# Fitting a nanobody to a fungal thioredoxin domain

The surface this nanobody covers lies mostly near the target's N-terminus, where a short strand leads through an acidic loop into a helix. The target is a thioredoxin domain-containing protein from *Batrachochytrium dendrobatidis*.

Target sequence: MVTPGTTIEAGDDLDAILRQAHHIPVIVDFYADWCGPCRILGPVLEKLVSANGKCILVKVNIDEAQEVSSRYQIASLPTVAAFRDGVLVDSFLGSRDPTFIKEFIEKISK

Starting nanobody: QVQLVESGGGLVQAEGSLRLSCLVSGDISNVLAMGWYRQAPGKQREFVARIAIDDIIKYADSVRGRFTISKDNSKKTLYLQMGSLQPEDTAVYYCRLLRRRIYWGQGTQVTVSS

Folding the sequences together gives this model.
């Protein structure tokens, strides 16, 4: 059971979370520890998802989730993808300012 | 809060079989997935098999058809039946459990001699 507004570190278990997120939007942050911009984006994204309270954040470290990162062909970091009922509905690349991220989250949560 | 203890590793000849066990203790409410990973010397830890809370099973291509994951909820135990073992299966095998975060066991060594 997944709880809106929370963050899950999933690794290669992303598909299991997507199946369990019954009507709850899932925002996925694909990152790596060596990625400077990822270190900035992650905390901002977690804070804004928590404040929004209507979707979940799933973090996927590509170095610890080789099957998932290959499946989604992650070519640049950070990559943020949004899913609704298992279907990719939006995404963005790179670190963005908090206003952009807040609007992205609000759009996905509608 | 959650503890995972692997057992069943050891030395086996090529083409042999082993069964790994992972005993789960602590709070197991809201477990989303349980699985096995392995790490050979000098390599990154890699996915082996997973069973999700909805009982959907996934295998790495390298073990499909040779390994079988299963669980016994009454014993709080996850299993990995490994057949047709080859030297390249030599690794430390880790039990893994996902709730809100990932929990790892200490690992059990599997060594396959040629």
């Amino acid at each position: 059971m997944v709880t809106p507004g929370t963050t899950i570190e999933a690794g290669d278990d992303l598909d299991a979370i997507l199946r369990q997120a019954h009507h709850i939007p899932v925002i996925v942050d694909f990152y790596a520890d060596w990625c400077g911009p990822c270190r900035i984006l992650g905390p901002v994204l977690e804070k804004l998802v928590s404040a929004n309270g209507k979707c979940i954040l799933v973090k996927v470290n590509i170095d610890e989730a080789q099957e998932v990162s290959s499946r989604y062909q992650i070519a640049s970091l950070p990559t943020v993808a949004a899913f609704r009922d298992g279907v990719l509905v939006d995404s963005f690349l790179g670190s963005r300012d908090p206003t952009f991220i807040k609007e992205f989250i609000e759009k996905i949560s509608k | 809060q959650v503890q995972l203890v692997e057992s069943g590793g050891g030395l086996v000849q090529a083409e042999g079989s082993l069964r790994l066990s992972c005993l789960v203790s602590g709070d197991i409410s809201n477990v989303l997935a349980m699985g096995w990973y392995r790490q050979a010397p000098g390599k990154q830890r890699e996915f082996v098999a997973r069973i999700a809370i909805d009982d959907i099973i996934k295998y790495a291509d390298s073990v499909r058809g040779r390994f079988t994951i299963s669980k016994d909820n009454s014993k709080k135990t996850l299993y990995l039946q490994m057949g047709s073992l080859q030297p390249e299966d030599t690794a430390v095998y880790y039990c893994r459990l996902l709730r809100r975060r990932i929990y790892w066991g200490q690992g059990t060594q599997v060594t396959v001699s040629s």

Every structure and binding outcome here is computed, not measured. Residues are numbered sequentially along each chain, not by an antibody scheme. All mutations are in the nanobody, and each variant is compared with its parent, the best design so far.

## Arg100→Gly

Problem: Arg100 in CDR3 grazes target residues Thr6 through Glu9. What happens with glycine?

Solution: Predicted binding is weaker, with no reliable binding pose. The arginine's faint contacts do not explain the loss.

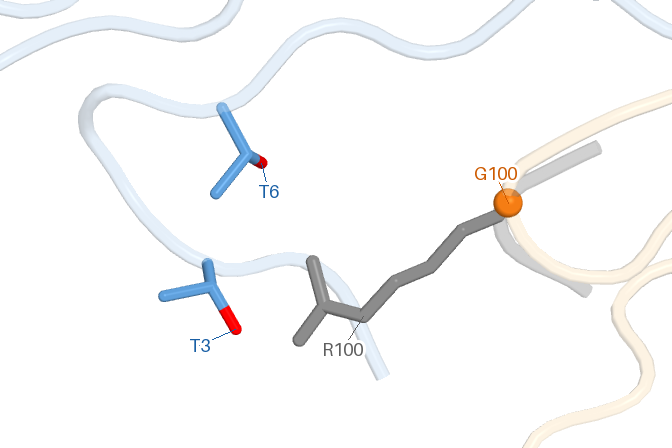
Arg100→Gly, with the old side chain gray, the new residue orange, and target Thr3 and Thr6 blue. Throughout, dashed lines are the polar contacts of just the one model drawn; a bond that most other predictions lack is treated as absent in the text.

## Arg101→Lys

Problem: Arg101 in CDR3 brushes target Glu9. Does switching to lysine matter?

Solution: The mutation is predicted to be neutral, and the parent stays. Lysine keeps both the charge and the marginal contact, which probably explains the tie.

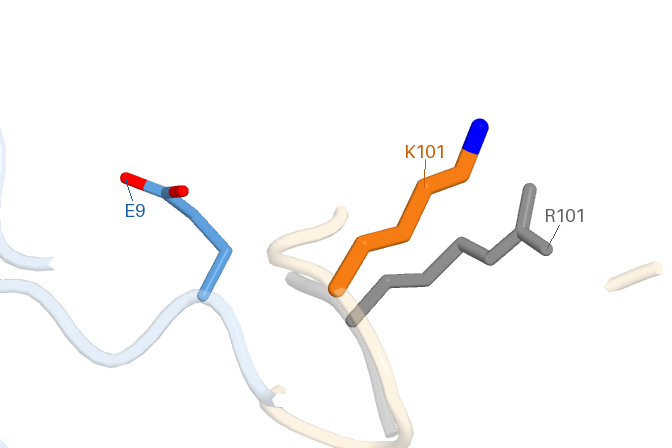
Arg101→Lys beside target Glu9.

## Leu32→Phe, Asp54→Gly and Arg101→Thr

Problem: Leu32 in CDR1 rests against target Val2 and Ile8, Asp54 in CDR2 forms a salt bridge with target Arg19, and Arg101 skims target Glu9. How do phenylalanine, glycine and threonine fare in their places?

Solution: This variant is a far poorer predicted binder and cannot be placed confidently. Crowding at 32 or the missing charge at 54 could be responsible, but their effects cannot be separated.

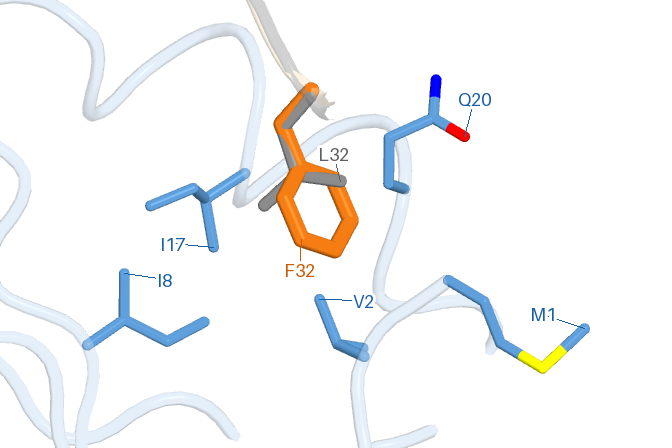
Leu32→Phe overlaid on the parent's pose, near target Val2, Ile8 and Ile17.

## Leu98→Asn

Problem: Leu98 in CDR3 nestles among target Ile8, Ala10, Asp13 and Ile17. What does a polar asparagine do here?

Solution: Predicted binding is stronger, and this variant becomes the parent. Asn98 hydrogen-bonds to target Asp13 and the backbone of Glu9 and Ala10, while the binder's Leu32 gains contact with target Ala16 and Ile17. The amide probably satisfies polar groups that leucine can only cover.

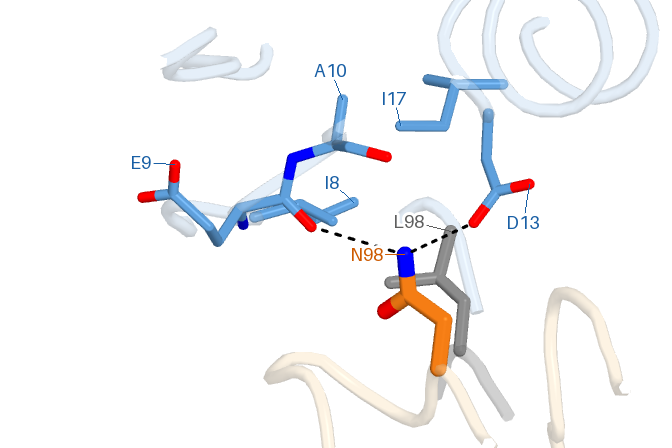
Leu98→Asn among target Ile8, Glu9, Ala10, Asp13 and Ile17.

## Leu32→Glu

Problem: Leu32 now lies against target Asp13, Ala16 and Ile17. How does glutamate compare?

Solution: It is expected to reduce affinity sharply, and no dependable pose emerges. A negative charge is probably ill suited to two hydrophobic neighbors and another acid.

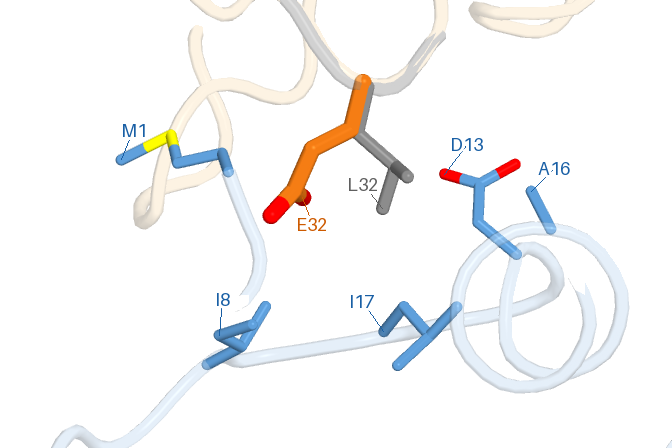
Leu32→Glu overlaid on the parent's pose, near target Asp13, Ala16 and Ile17.

## Asp54→Gln

Problem: Asp54 pairs with the positive charge of target Arg19. What follows from a neutral glutamine?

Solution: The variant is predicted to bind much more weakly, and its placement is uncertain. Glutamine is longer and cannot form a salt bridge, and either difference may matter.

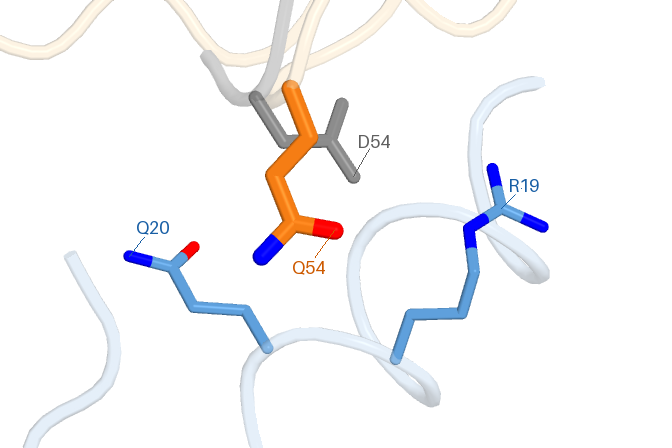
Asp54→Gln with target Arg19 and Gln20.

## Asp54→Glu

Problem: Glutamate keeps the charge that Asp54 offers target Arg19 but adds one carbon. How does that play out?

Solution: Predicted binding is again far weaker, without a trustworthy pose. With both longer residues faring badly, aspartate's short reach seems important, and charge alone insufficient.

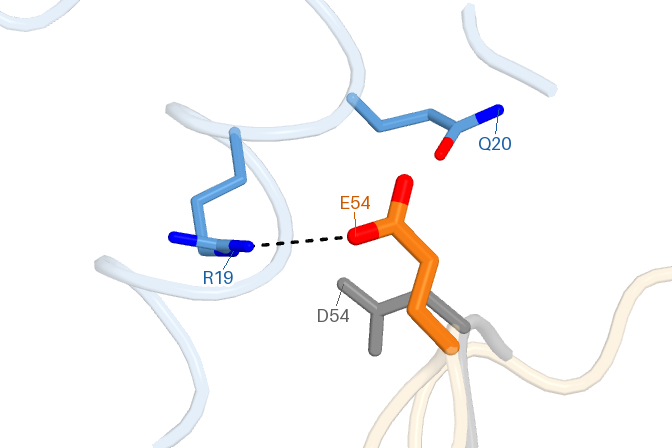
Asp54→Glu with target Arg19 and Gln20.

## Arg100→Gly alongside Asn98

Problem: In the current parent, Arg100 shares a backbone-to-backbone hydrogen bond with target Glu9. What does glycine do in this setting?

Solution: It is expected to enhance affinity greatly and is carried forward. The backbone bond persists, though the binder's Leu32 loses contact with target Ala16.

The same mutation is predicted to be deleterious in the starting design, which differs only at position 98. Perhaps once Asn98 aligns CDR3 with the target's strand, glycine lets the loop follow it with less strain.

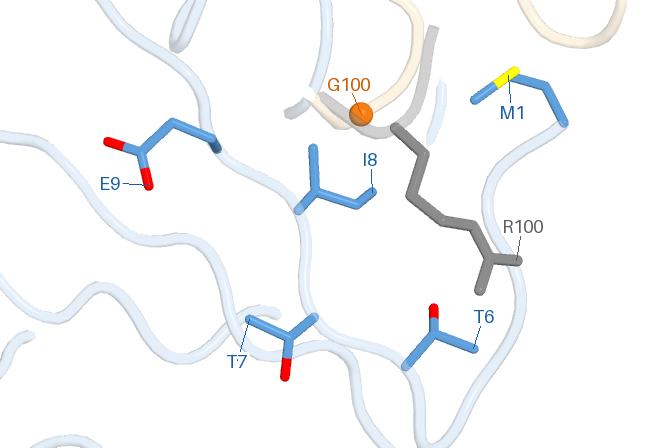
Arg100→Gly beside target Met1 and Thr6 through Glu9.

## Asn30→Val

Problem: Asn30 in CDR1 leans on target Met1. How does hydrophobic valine perform there?

Solution: The variant is a poorer predicted binder. Valine still meets target Met1, so the contacts leave the decline unexplained.

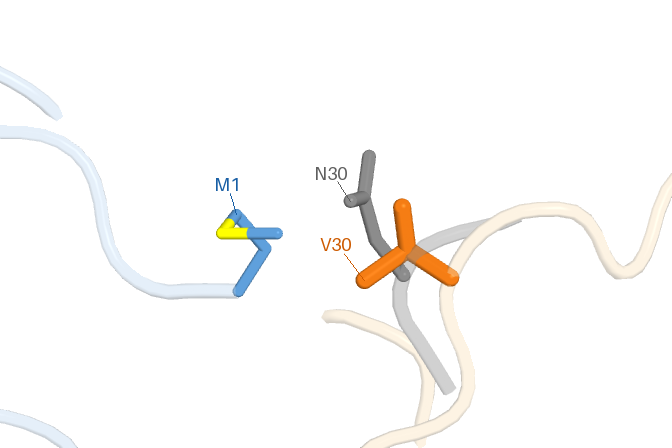
Asn30→Val next to target Met1.

## Asn30→Arg, Asn98→Met and Gly100→Leu

Problem: Asn30 contacts target Met1, Asn98 hydrogen-bonds to target Glu9, Ala10 and Asp13, and Gly100 pairs with the target's backbone at Glu9. What if they become arginine, methionine and leucine?

Solution: The combination is predicted to be strongly deleterious and yields no convincing complex. Methionine cannot reproduce asparagine's hydrogen bonds, a plausible cause, though the other mutations may contribute.

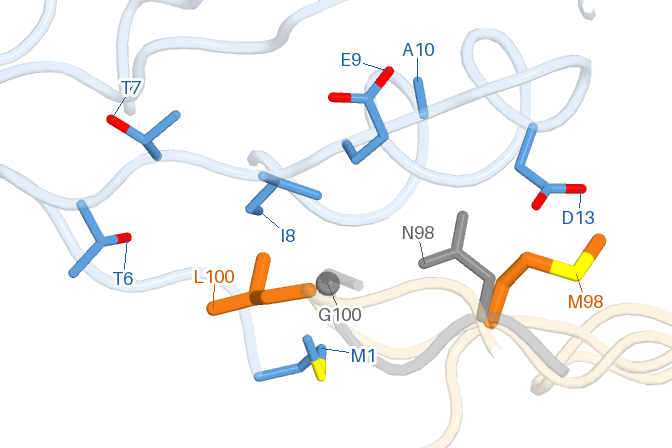
Asn98→Met and Gly100→Leu overlaid on the parent's pose, near target Glu9, Ala10 and Asp13.

## Ile53→Val, Ile56→Asn and Asn98→Thr

Problem: In CDR2, Ile53 sits against target Gln20 and Ile56 against target Arg19, while Asn98 bonds to the target's strand and acidic loop. What do valine, asparagine and threonine bring?

Solution: Predicted binding is much weaker, with no well-defined pose. Threonine may be too short for Asn98's bonds, or CDR2 packing may suffer; no single mutation can be blamed.

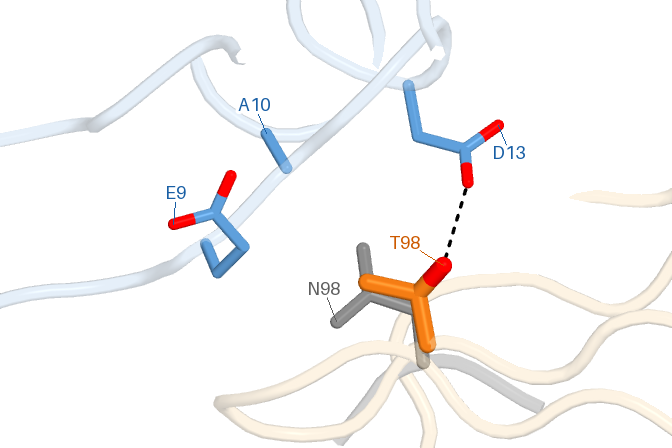
Asn98→Thr with target Glu9, Ala10 and Asp13.

## Ile53→Gly

Problem: Ile53 presses against target Gln20. What happens when glycine removes the side chain?

Solution: This variant is predicted to bind more tightly and becomes the parent. Gly53 only grazes target Gln20, but the binder's Leu32 gains a backbone hydrogen bond to that residue and contact with target Ile8.

The binder's Arg50 gains a bond to the backbone of target Asp12 and leaves the like-charged target Arg19. Two salt bridges disappear, from Arg50 to target Asp15 and from binder Lys58 to target Glu67. Removing bulk apparently lets the interface resettle.

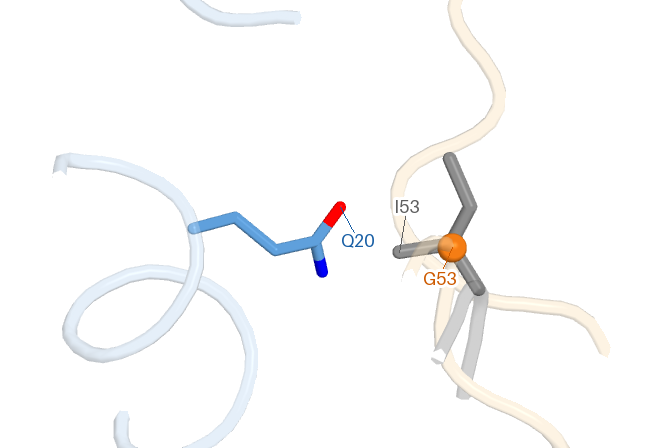
Ile53→Gly beside target Gln20.

## Ala33→Thr, Arg50→His and Lys58→Glu

Problem: Ala33 in CDR1 just reaches target Asp13. In CDR2, Arg50 forms a salt bridge with that aspartate and bonds to target Asp12's backbone, while Lys58 sits near the like-charged target Arg71. How do threonine, histidine and glutamate compare?

Solution: The trio is predicted to be beneficial and is kept. Thr33 hydrogen-bonds to target Asp13, His50 rests against it, and Glu58 forms a salt bridge with target Arg19.

New backbone hydrogen bonds link the binder's Gly53 and Ile102 to target Gln20 and Glu9, respectively, while binder Arg96 loses its bond to target Ala10. Better polar and charge matching probably helps, but the credit belongs to the set.

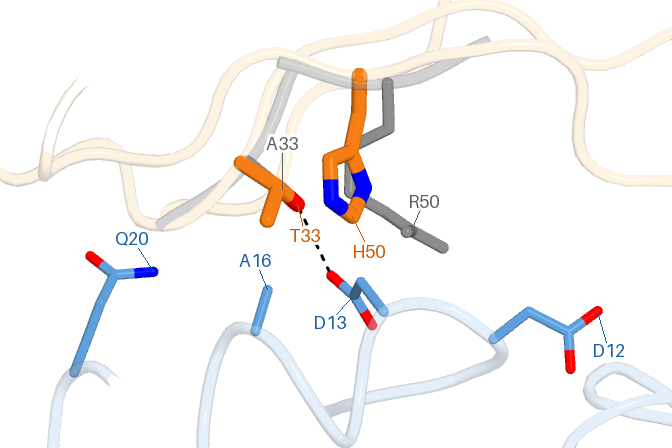
Arg50→His and Ala33→Thr with target Asp12, Asp13, Ala16 and Gln20.

## His50→Phe

Problem: His50 lies against target Asp13. What changes with phenylalanine's nonpolar ring?

Solution: The mutation is expected to reduce affinity greatly. Phe50 contacts target Asp13 and Ala16, but binder Gly53 loses its bond to target Gln20, and binder Asp54 loses its hold on target Arg19 and Gln20. A nonpolar group may sit poorly beside the aspartate and displace CDR2.

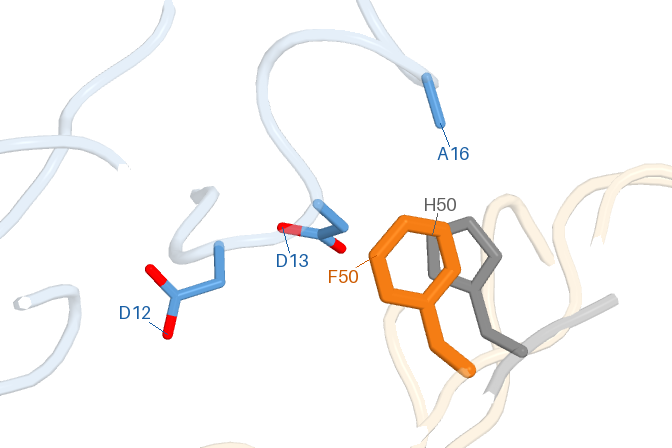
His50→Phe with target Asp12, Asp13 and Ala16.

## Arg96→Phe

Problem: Arg96 in CDR3 forms a salt bridge with target Asp13. How does phenylalanine fare?

Solution: The result is a far poorer predicted binder with no reliable pose. The likely reason is that target Asp13 loses its remaining salt-bridge partner.

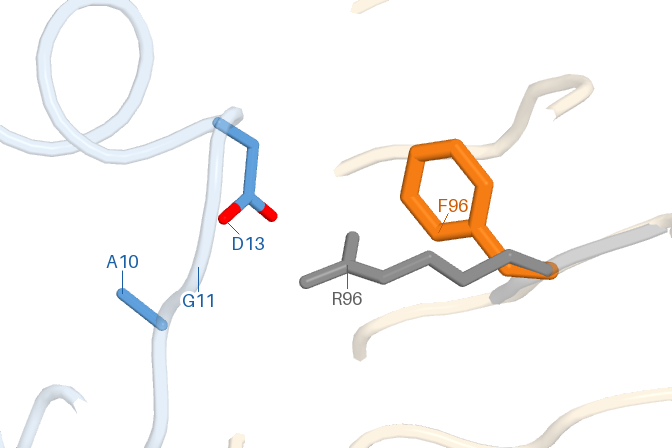
Arg96→Phe overlaid on the parent's pose, near target Ala10, Gly11 and Asp13.

## His50→Ile

Problem: What if branched isoleucine replaces the His50 ring that abuts target Asp13?

Solution: This variant is predicted to bind far more weakly. Ile50 keeps the contact, binder Ile56 gains target Ala16, and binder Leu32 trades target Ile17 for Ile8. As with phenylalanine, the bonds from Gly53 and Asp54 to target Gln20 and Arg19 vanish, suggesting that histidine's polarity or shape helps position CDR2.

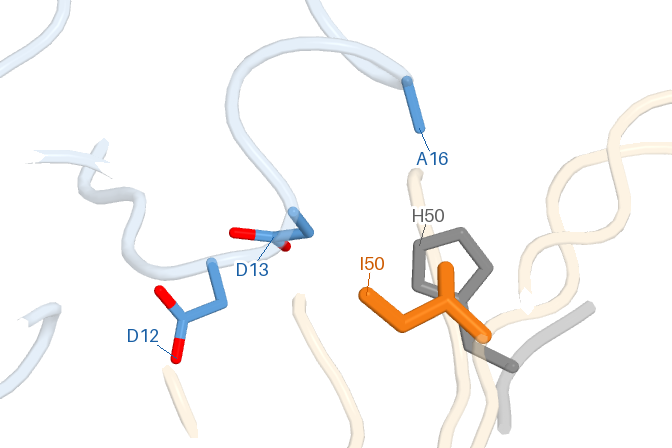
His50→Ile with target Asp12, Asp13 and Ala16.

## The final design

The best design carries Ala33→Thr, Arg50→His, Ile53→Gly, Lys58→Glu, Leu98→Asn and Arg100→Gly. Its predicted binding is far stronger than the starting nanobody's, and its interface is modelled with confidence.

Final sequence: QVQLVESGGGLVQAEGSLRLSCLVSGDISNVLTMGWYRQAPGKQREFVAHIAGDDIIEYADSVRGRFTISKDNSKKTLYLQMGSLQPEDTAVYYCRLNRGRIYWGQGTQVTVSS

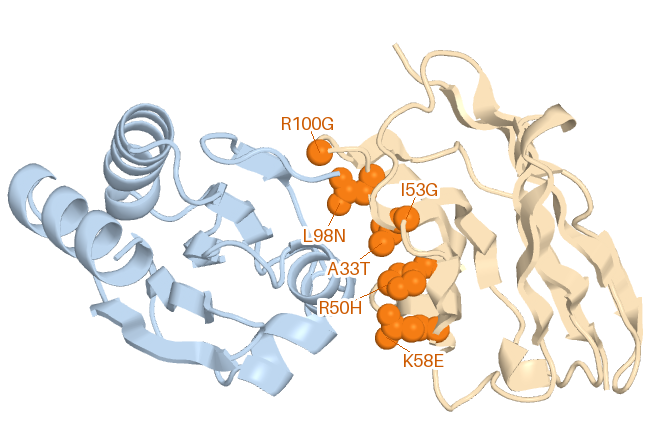
The final complex, with the target pale blue, the binder pale orange and the mutated side chains as orange spheres.

## What this target wants

Around target Asp13, the predictions favor polar partners: a positive Arg96, hydrogen bonds from Asn98 and Thr33, and histidine at 50. Along the target's strand, they favor hydrogen bonds to Glu9 from Asn98 and the backbones of Gly100 and Ile102, with glycine helping only in the Asn98 background.

On the target's helix, they favor hydrophobic Leu32 against target Ile17, tiny Gly53 beside target Gln20, and acidic Asp54 and Glu58, along with Ile56, around target Arg19.

They disfavor glutamate at binder position 32, longer replacements for Asp54, valine at 30, and the hydrophobic residues tried at 50 and 96.